# Mutating a nanobody against a Clostridium porci response regulator

The target is a response regulator transcription factor from Clostridium porci, possibly just one domain of it.

Target sequence: MRVKNEIVISIPGLDMYPERRKIFCNGQKIFLTVKEYELLYLLSANPGKVMTYEQMYENVWKDYAQNIRNSTISYHVNNLKKKISFVLPAALFEIRCVREVGYCLEVNSK

Starting nanobody, numbered sequentially along the chain: QVQLVESGGGLVQPGGSLRLSCAASGFTLSTYNSAWFRQAPGKEREGVSWLHRNGYVKTYVDSVKDRFTISRHNANNTVYLQMNMLKPEDTAIYYCAATKRGGINLRPSEYDYWGQGTQVTVSS

Modelled complex:
């Protein structure tokens, strides 16, 4: 079935199909949980910008009424990073923790 | 004065290639997010591809992924759209546009600067 004009987000080594929640690393499909995917999407859409834990929670969980738990976000980001590094160990981007602030996706060129 | 000027359109057979150029003057493209839009006869202008100001994060509509590539050359202040494996449905006027708004955005109303457009016709 043909999918109409969905957006594909590309960064070096990584293609994301947001509407189908599919991710390819060097052409190899990888499977992320919903939260892992949404965190990767948020970071990829804001490259070079430090996304605070609050921004990540608001954008991914969309619930201000609950307390923010940084460890919940760190858990999902760490699992996401492990899944990507397994398929793409020499990635030209990095998801960097900014201590006590949040995370930033940075694109590196060697 | 601020200006975007597209070039490189033309008539090409299905399966062919074209490279569109969009030269900016009066401002520095690398401080803007850039995009290509297209408008076919009788249709609304639609987003095709977007390029983050860092030059590395890109988007494509699915129908052109792996056929079209957006890029920028900072030294000549020009953004490009390489179009390969062209199909009749790619026939349109192609526009380049630039914006300071953050985030991925393929809505024409969010763009500050526009080129005049260049015609691409894919026909046997």
């Amino acid at each position: 079935m043909r999918v109409k004009n969905e957006i594909v987000i590309s960064i070096p080594g990584l293609d994301m199909y947001p509407e189908r929640r599919k991710i390819f690393c060097n052409g190899q499909k990888i499977f992320l949980t919903v939260k892992e995917y949404e965190l990767l999407y948020l970071l990829s859409a804001n490259p070079g910008k430090v996304m605070t834990y609050e921004q990540m929670y608001e954008n991914v969980w969309k619930d201000y009424a609950q307390n923010i738990r940084n460890s919940t976000i760190s858990y999902h980001v760490n699992n996401l990073k492990k899944k990507i590094s397994f398929v793409l160990p020499a990635a030209l981007f990095e998801i960097r923790c900014v201590r006590e602030v949040g995370y930033c996706l940075e694109v590196n060129s060697k | 004065q601020v200006q975007l000027v597209e070039s490189g359109g033309g008539l090409v057979q299905p399966g062919g290639s074209l490279r569109l150029s969009c030269a900016a003057s009066g401002f520095t493209l690398s401080t803007y997010n850039s995009a290509w839009f297209r408008q076919a006869p009788g249709k609304e202008r639609e987003g095709v591809s977007w390029l983050h100001r860092n030059g590395y994060v890109k988007t494509y509509v699915d129908s052109v992924k792996d056929r079209f590539t957006i890029s920028r050359h900072n030294a000549n202040n020009t953004v490009y759209l390489q179009m390969n494996m062209l199909k009749p449905e790619d026939t349109a006027i192609y526009y380049c546009a630039a914006t300071k708004r953050g985030g991925i955005n393929l809505r024409p109303s969010e763009y500050d600067y526009w080129g005049q457009g260049t015609q691409v016709t894919v026909s046997s």

Every structure and binding outcome here is a computed prediction, and none has been measured.

## 1. Val57 to Asn

The binder's Val57, in CDR2, rests against target Ile11 and Pro47. Under the Asn57 mutant, interaction with the target is predicted to be strongly disfavoured. No reliable pose emerges, but the likely problem is a polar amide placed between greasy side chains that cannot satisfy its hydrogen bonds. The starting design remains the running best.

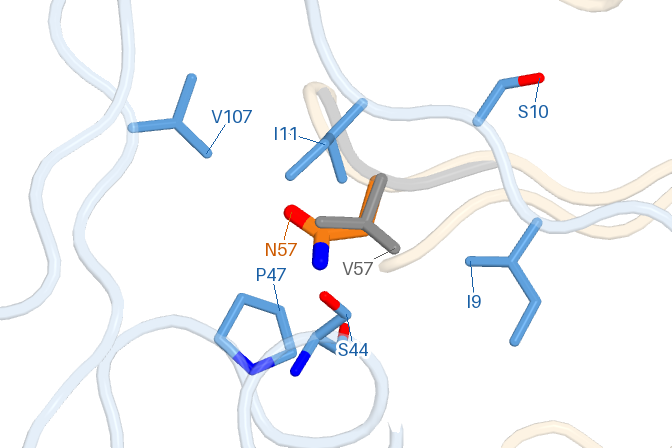
Val57 to Asn, laid onto the earlier pose near target Ile11 and Pro47, with the old side chain gray, the new one orange and target residues blue. Each close-up shows one of several predicted models, with close polar atoms joined by dashes; only those that persist from model to model count as bonds in the text.

## 2. Lys58 to Gln

The binder's Lys58 makes a backbone-to-backbone hydrogen bond with Ser10, on a target strand. What Gln does to predicted binding is weaken it. The mutant's placement is uncertain, and since Gln could make the same backbone bond, the contacts do not explain the loss. Lys58 stays.

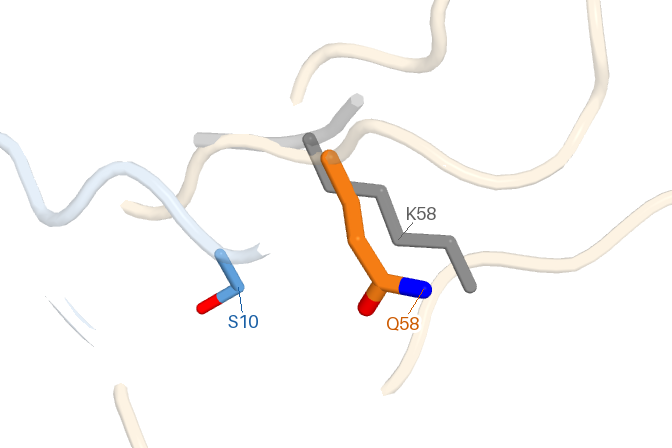
Lys58 to Gln, beside target Ser10.

## 3. His52 to Asn

The change is His52 to Asn in CDR2, where the ring lies against Pro47 in a target loop. The expected effect is a looser hold on the target. The complex cannot be modelled with confidence, though a small amide would plausibly cover proline less well than a flat ring does. His52 is retained.

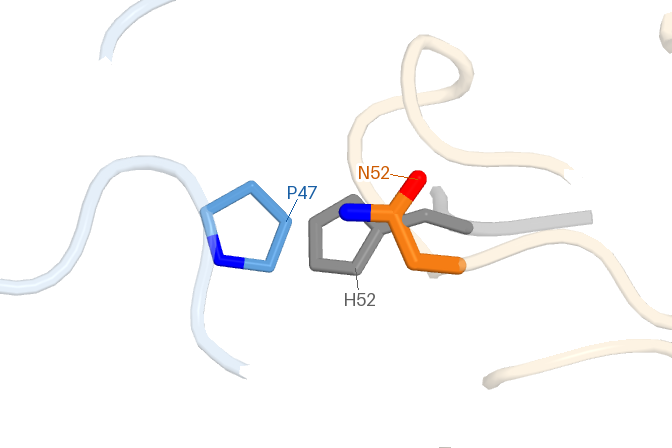
His52 to Asn, beside target Pro47.

## 4. Asn54 to Gly and Val57 to Ile

In CDR2, Asn54 only grazes target Pro47, while Val57 sits against target Ile11 and Pro47. Were the binder to take on Gly54 and Ile57, the predicted result would be a loss of binding. There is no dependable pose to inspect. Glycine may loosen the loop or isoleucine may crowd its site, and this mutant cannot separate the two. Neither is kept.

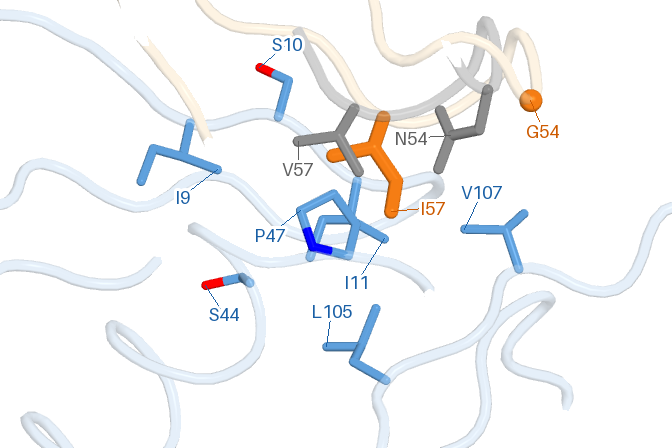
Asn54 to Gly and Val57 to Ile, with target Ile11, Pro47 and Val107.

## 5. His52 to Asn and Tyr56 to Arg

These CDR2 mutations remove the rings that touch target Pro47 and Val107, respectively. For binding to the target, the pair is predicted to be very harmful, and the pose is again unreliable. The drop exceeds that for Asn52 alone, which suggests that Arg56 adds a penalty, perhaps by bringing charge to a nonpolar surface. The running best is unchanged.

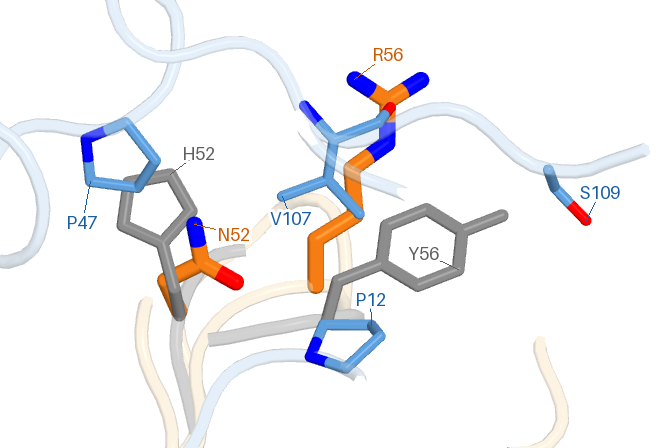
His52 to Asn and Tyr56 to Arg, laid onto the earlier pose near target Pro12, Pro47 and Val107.

## 6. Thr59 to Tyr

Thr59, in CDR2, leans on Ile7 and Ile9 of a target strand. For Tyr59, computed binding is much lower, with no trustworthy pose. The binder's neighbouring Lys58 and Tyr60 both hydrogen-bond to that strand through the backbone, so a large ring between them may force the chains apart. The mutation is dropped.

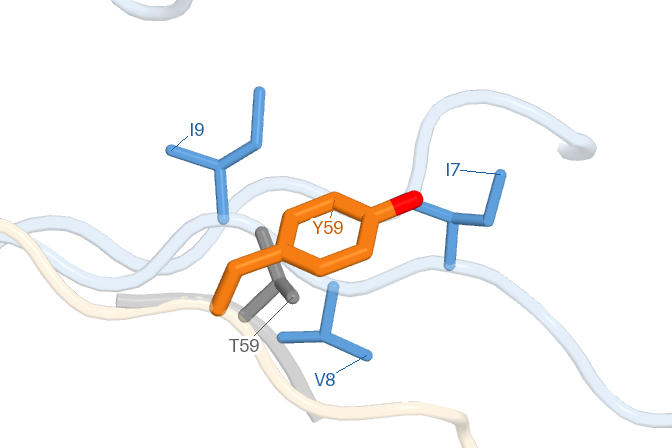
Thr59 to Tyr, facing target Ile7, Val8 and Ile9.

## 7. Thr59 to Ala

The same threonine, against target Ile7 and Ile9, now loses its hydroxyl and a methyl. Under the Ala59 mutant, interaction is predicted to be favoured. Alanine only brushes target Ile7, Val8 and Ile9. A smaller side chain probably lets the backbones settle together, and it leaves no hydroxyl among the isoleucines. This mutant becomes the running best.

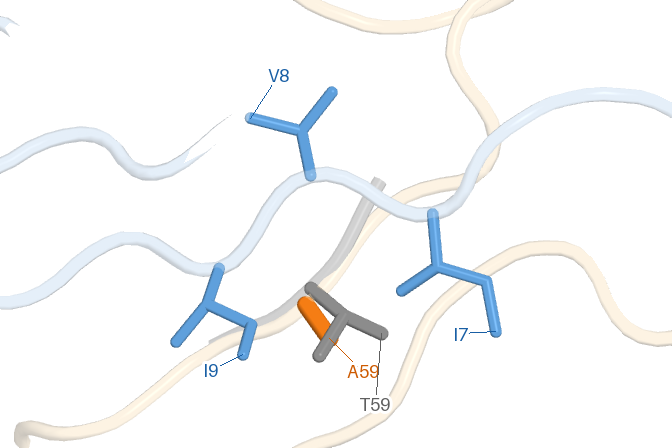
Thr59 to Ala, facing target Ile7, Val8 and Ile9.

## 8. Ile104 to Val

The binder's Ile104, in CDR3, contacts target Ile9 and the helix residue Ala45. What Val does to modelled binding is strengthen it.

Val104 keeps those contacts and adds a backbone hydrogen bond with target Ala45, so trimming a carbon may let the loop approach more closely. In the binder's framework, Lys65 gains contact with target Tyr17, while Asp62 loses both an unfavourable approach to target Glu6 and a salt bridge with target Arg20. Val104 is carried forward.

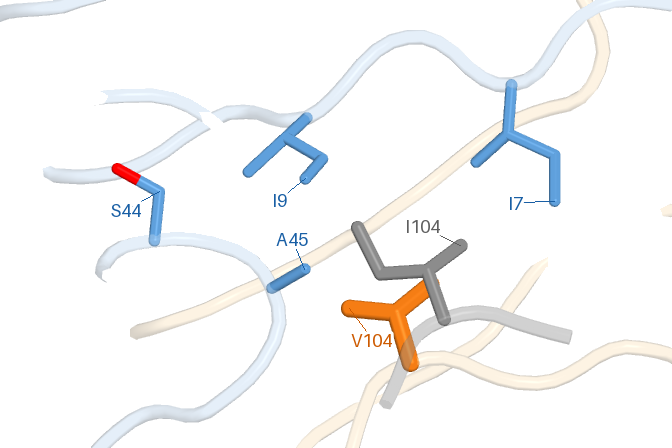
Ile104 to Val, with target Ile7, Ile9, Ser44 and Ala45.

## 9. Ala59 to Thr and Val104 to Leu

Ala59, lightly touching target residues 7 to 9, reverts to Thr, and Val104, against target Ile9 and Ala45, becomes Leu. The predicted effect is a far looser hold. Thr59 presses on target Ile7 and Ile9 again, and Leu104 keeps valine's contacts, including the backbone bond. Added bulk around target Ile9 is a plausible cause, but Leu's share is unknown. Both mutations are discarded.

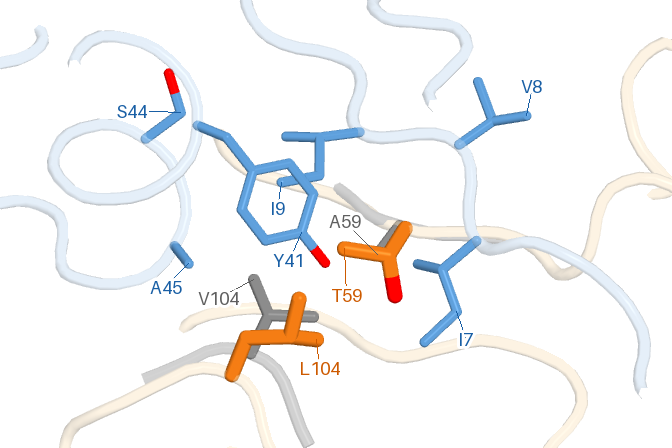
Ala59 to Thr and Val104 to Leu, around target Ile7, Ile9 and Ala45.

## 10. Tyr56 to Met

In the running best, Tyr56 lies across target Pro12, Val107 and Ser109. Were the binder to take on Met here, predicted binding would be essentially unchanged. Met56 reaches the same residues and also target Asn108, suggesting that the aromatic ring offers nothing special. Tyr56 stays in the running best.

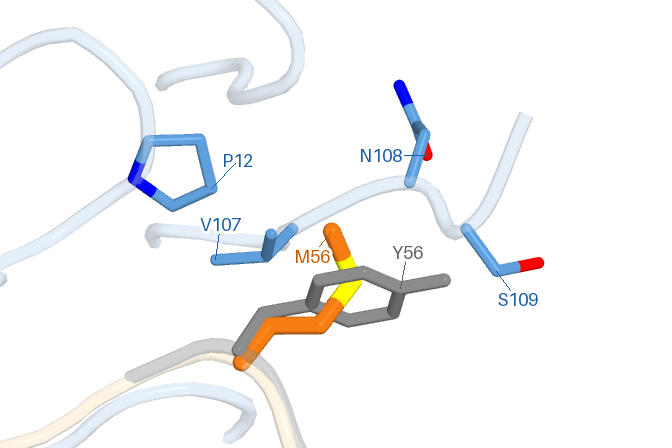
Tyr56 to Met, with target Pro12, Val107, Asn108 and Ser109.

## 11. His52 to Tyr and Asn54 to Leu

The binder's His52 rests on target Pro47 and now also hydrogen-bonds to its backbone, while Asn54 skims target Val107. For binding to the target, Tyr52 with Leu54 is predicted to be beneficial.

Tyr52 gives up the hydrogen bond but spans target Pro47 and Val107. Leu54 settles against that valine, and the binder's Trp50 gains contact with the proline. Better coverage of this nonpolar patch is the likely reason, though neither mutation can be credited alone. Both join the running best.

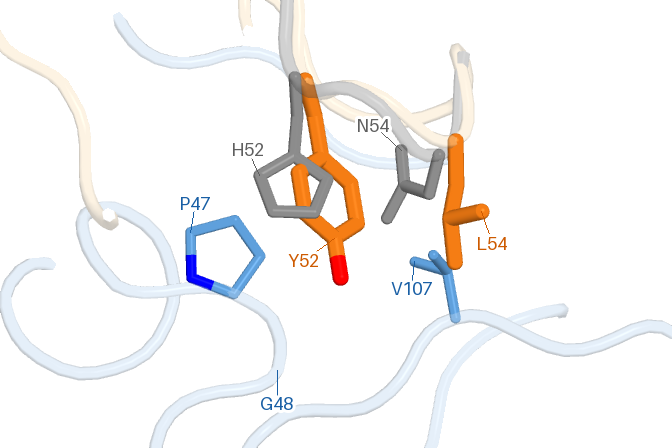
His52 to Tyr and Asn54 to Leu, with target Pro47, Gly48 and Val107.

## 12. Val57 to Ile

Val57, still nestled against target Ile11 and Pro47, now changes to Ile by itself. For this mutant, expected binding is much lower. Ile57 touches target Pro47 and Val107 but loses Ile11, as though the extra carbon will not fit where valine sits. Taken with the Asn57 mutant, this suggests that the site selects for both size and nonpolar character. Val57 is retained.

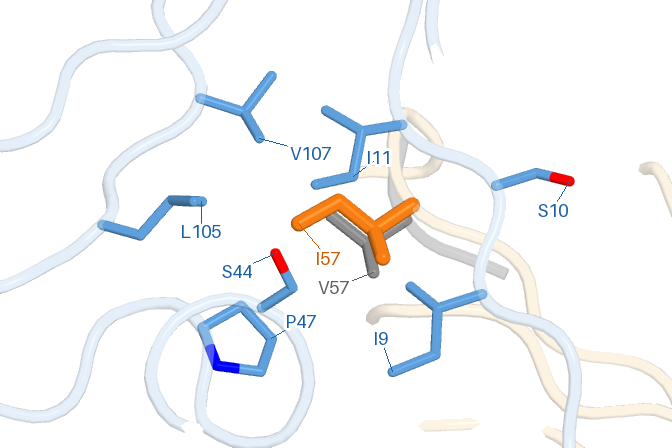
Val57 to Ile, among target Ile11, Pro47 and Val107.

## 13. Ala59 to Val

The binder's Ala59 makes only light contact with target Ile7, Val8 and Ile9. Under the Val59 mutant, interaction is predicted to be disfavoured.

Valine bears on both isoleucines, and contacts shift elsewhere. The binder's Asp62 regains its salt bridge with target Arg20, but its Lys65 and Asp66 lose target Tyr17. Valine is shaped like threonine without the hydroxyl, so bulk itself seems to be a problem here. Ala59 stays.

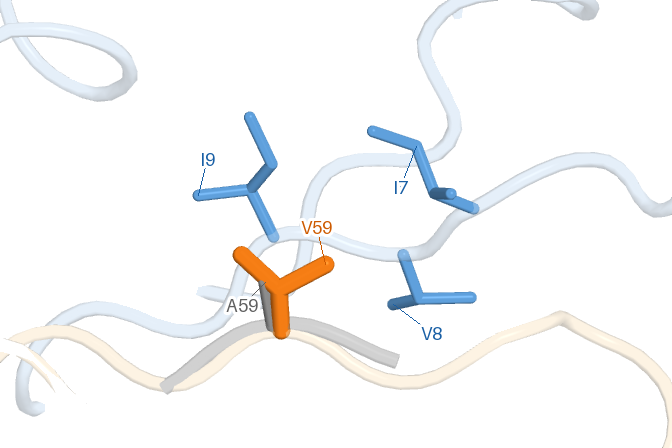
Ala59 to Val, facing target Ile7, Val8 and Ile9.

## 14. Tyr56 to Phe and Ala59 to Ile

Tyr56 rests on target Pro12 and Val107, and Ala59 brushes the target strand at residues 7 to 9. What Phe56 and Ile59 together do to computed binding is weaken it sharply.

Phe56 additionally reaches target Phe93, Leu105 and Glu106, and Ile59 presses on target Ile7 and Ile9. However, the binder's Asp66 loses target Tyr17, and its Leu106 loses target Ile7. Crowding at position 59 would fit the earlier mutants, although Phe56 may contribute. Neither is kept.

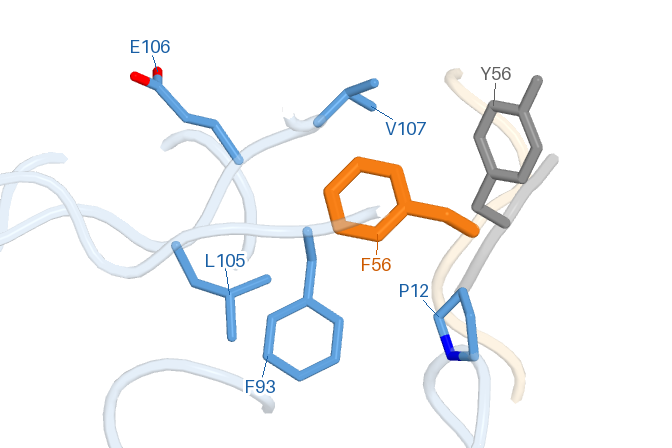
Tyr56 to Phe, with target Pro12, Phe93, Leu105, Glu106 and Val107.

## 15. Tyr56 to Gly

This mutation removes the whole side chain that lies on target Pro12 and Val107. The predicted effect is a tighter hold. Gly56 makes only glancing contact with target Ser10, Ile11 and Pro12, so added contact does not explain the gain. Glycine may let CDR2 adopt a more comfortable shape than Tyr or Met allows. This mutant becomes the running best.

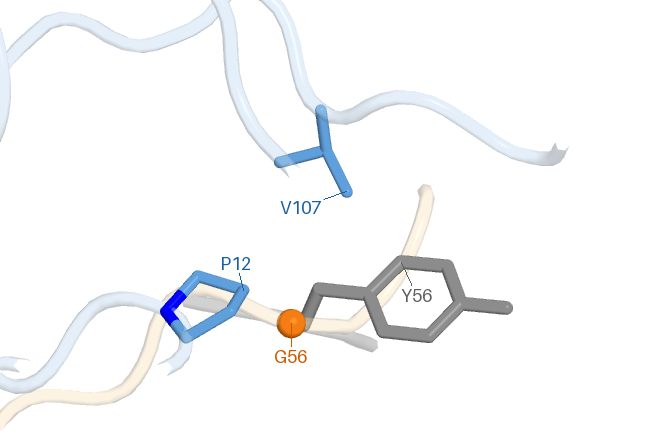
Tyr56 to Gly, near target Pro12 and Val107.

## 16. Ala59 to Gly

The methyl of the binder's Ala59 sits lightly against the target strand at Ile7, Val8 and Ile9. Were the binder to take on Gly here, the predicted result would be a large loss of binding. Gly59 no longer reaches target Ile9. The methyl probably fills a small space, and glycine's flexibility may also unsettle the pairing of the backbones. Ala59 is retained.

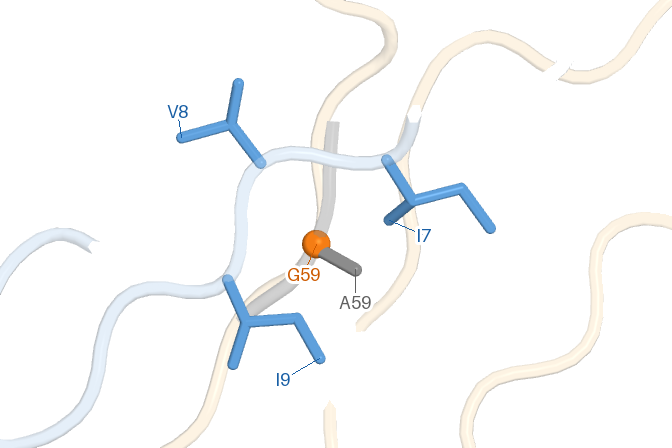
Ala59 to Gly, facing target Ile7, Val8 and Ile9.

## 17. Gly55 to Val and Val104 to Trp

Gly55, in CDR2, grazes target Val107, while Val104 touches target Ala45 and hydrogen-bonds to its backbone. For binding to the target, Val55 with Trp104 is predicted to be very harmful.

Val55 makes no consistent contact. Trp104 spreads over target Ile9, Tyr41, Ser44 and Ala45 and hydrogen-bonds to Ser44, but the binder's Trp50 loses target Pro47 and its Tyr52 loses target Val107. The large ring may displace the binder, or valine may strain CDR2. Both mutations are dropped.

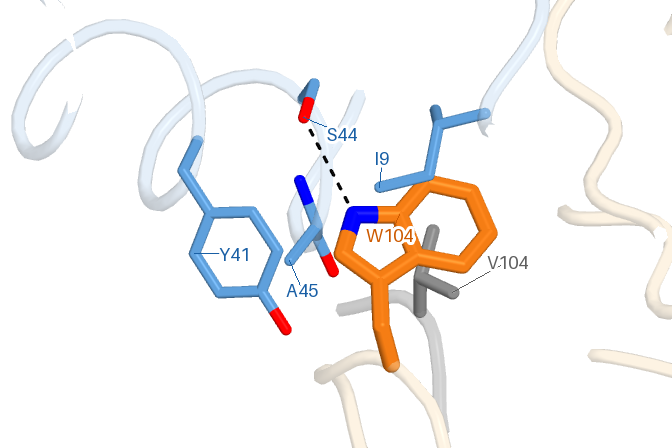
Val104 to Trp, with the old binder laid onto the new pose near target Ile9, Tyr41, Ser44 and Ala45.

## 18. Arg107 to Asn

The binder's Arg107, in CDR3, touches Met1 at the target's N-terminus. For Asn107, modelled binding is about steady. The shorter side chain has no lasting contact with the target, which suggests that touching this probably mobile end is worth little. The running best keeps Arg107.

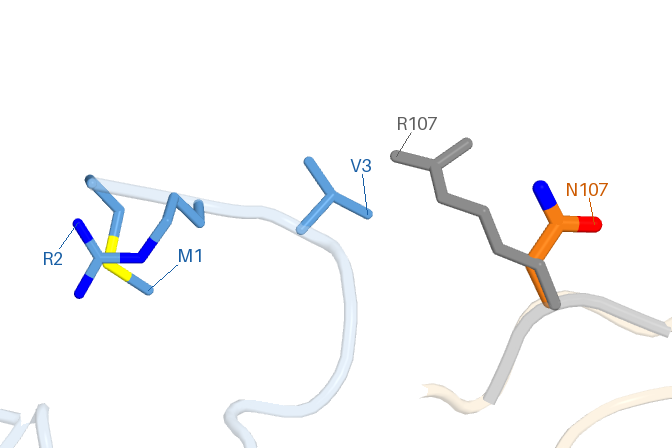
Arg107 to Asn, near target Met1, Arg2 and Val3.

## 19. Arg107 to Tyr

The same arginine beside target Met1 now becomes aromatic. Under the Tyr107 mutant, interaction is predicted to be essentially unaffected. The ring lies against target Arg2 instead. Charged, small polar and aromatic side chains all fare alike, so this position appears tolerant. Arg107 stays.

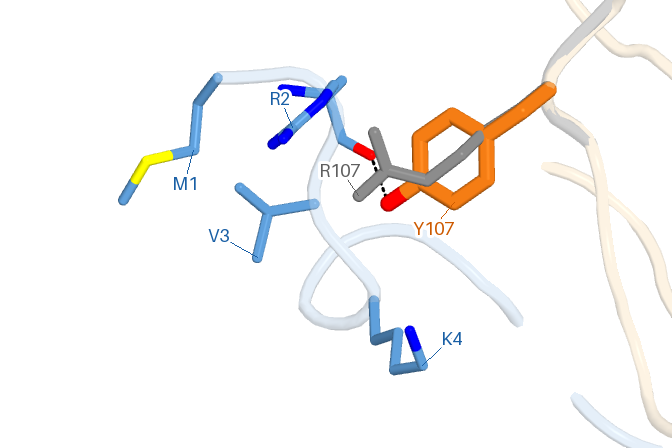
Arg107 to Tyr, near target Met1, Arg2, Val3 and Lys4.

## The final design and what the target favours

The best design overall is mutant 15, which carries His52 to Tyr, Asn54 to Leu, Tyr56 to Gly, Thr59 to Ala and Ile104 to Val. It has a confidently modelled interface and is predicted to bind far better than the start.

Final sequence: QVQLVESGGGLVQPGGSLRLSCAASGFTLSTYNSAWFRQAPGKEREGVSWLYRLGGVKAYVDSVKDRFTISRHNANNTVYLQMNMLKPEDTAIYYCAATKRGGVNLRPSEYDYWGQGTQVTVSS

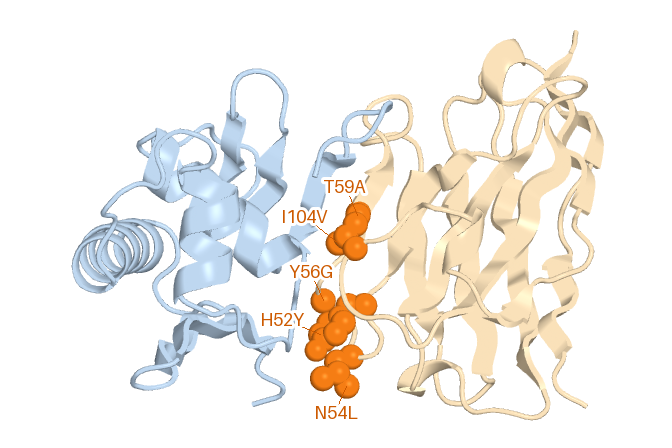
The whole final complex, with the target pale blue, the binder pale orange and side chains that differ from the start as orange spheres.

The predictions favour a binder that lies closely along the target's strand. Binder Lys58, Tyr60 and Asp62 make backbone hydrogen bonds with target Ser10, Val8 and Glu6, respectively, and Lys is preferred to Gln at 58. Nearby, binder Lys65 forms a salt bridge with target Asp15 and binder Asp66 hydrogen-bonds to target Tyr17, though neither position was varied.

Around that strand, the predictions favour nonpolar side chains of closely matched size. The binder does best with Ala at 59, Val at 57 against target Ile11 and Pro47, and Val at 104, whose backbone bonds to target Ala45. The target's Pro47 and Val107 patch suits aromatic cover from binder Trp50 and Tyr52, the latter tested only together with Leu54. Binder position 56 does best as Gly, while 107 is tolerant.

The predictions argue against Asn at binder positions 52 or 57, Ile at 57, and either Gly or anything larger than Ala at 59. Larger residues at 104 also warrant caution, although Leu and Trp were tried only alongside other mutations. On this target, a side chain that touches more is often no better than a smaller one that fits.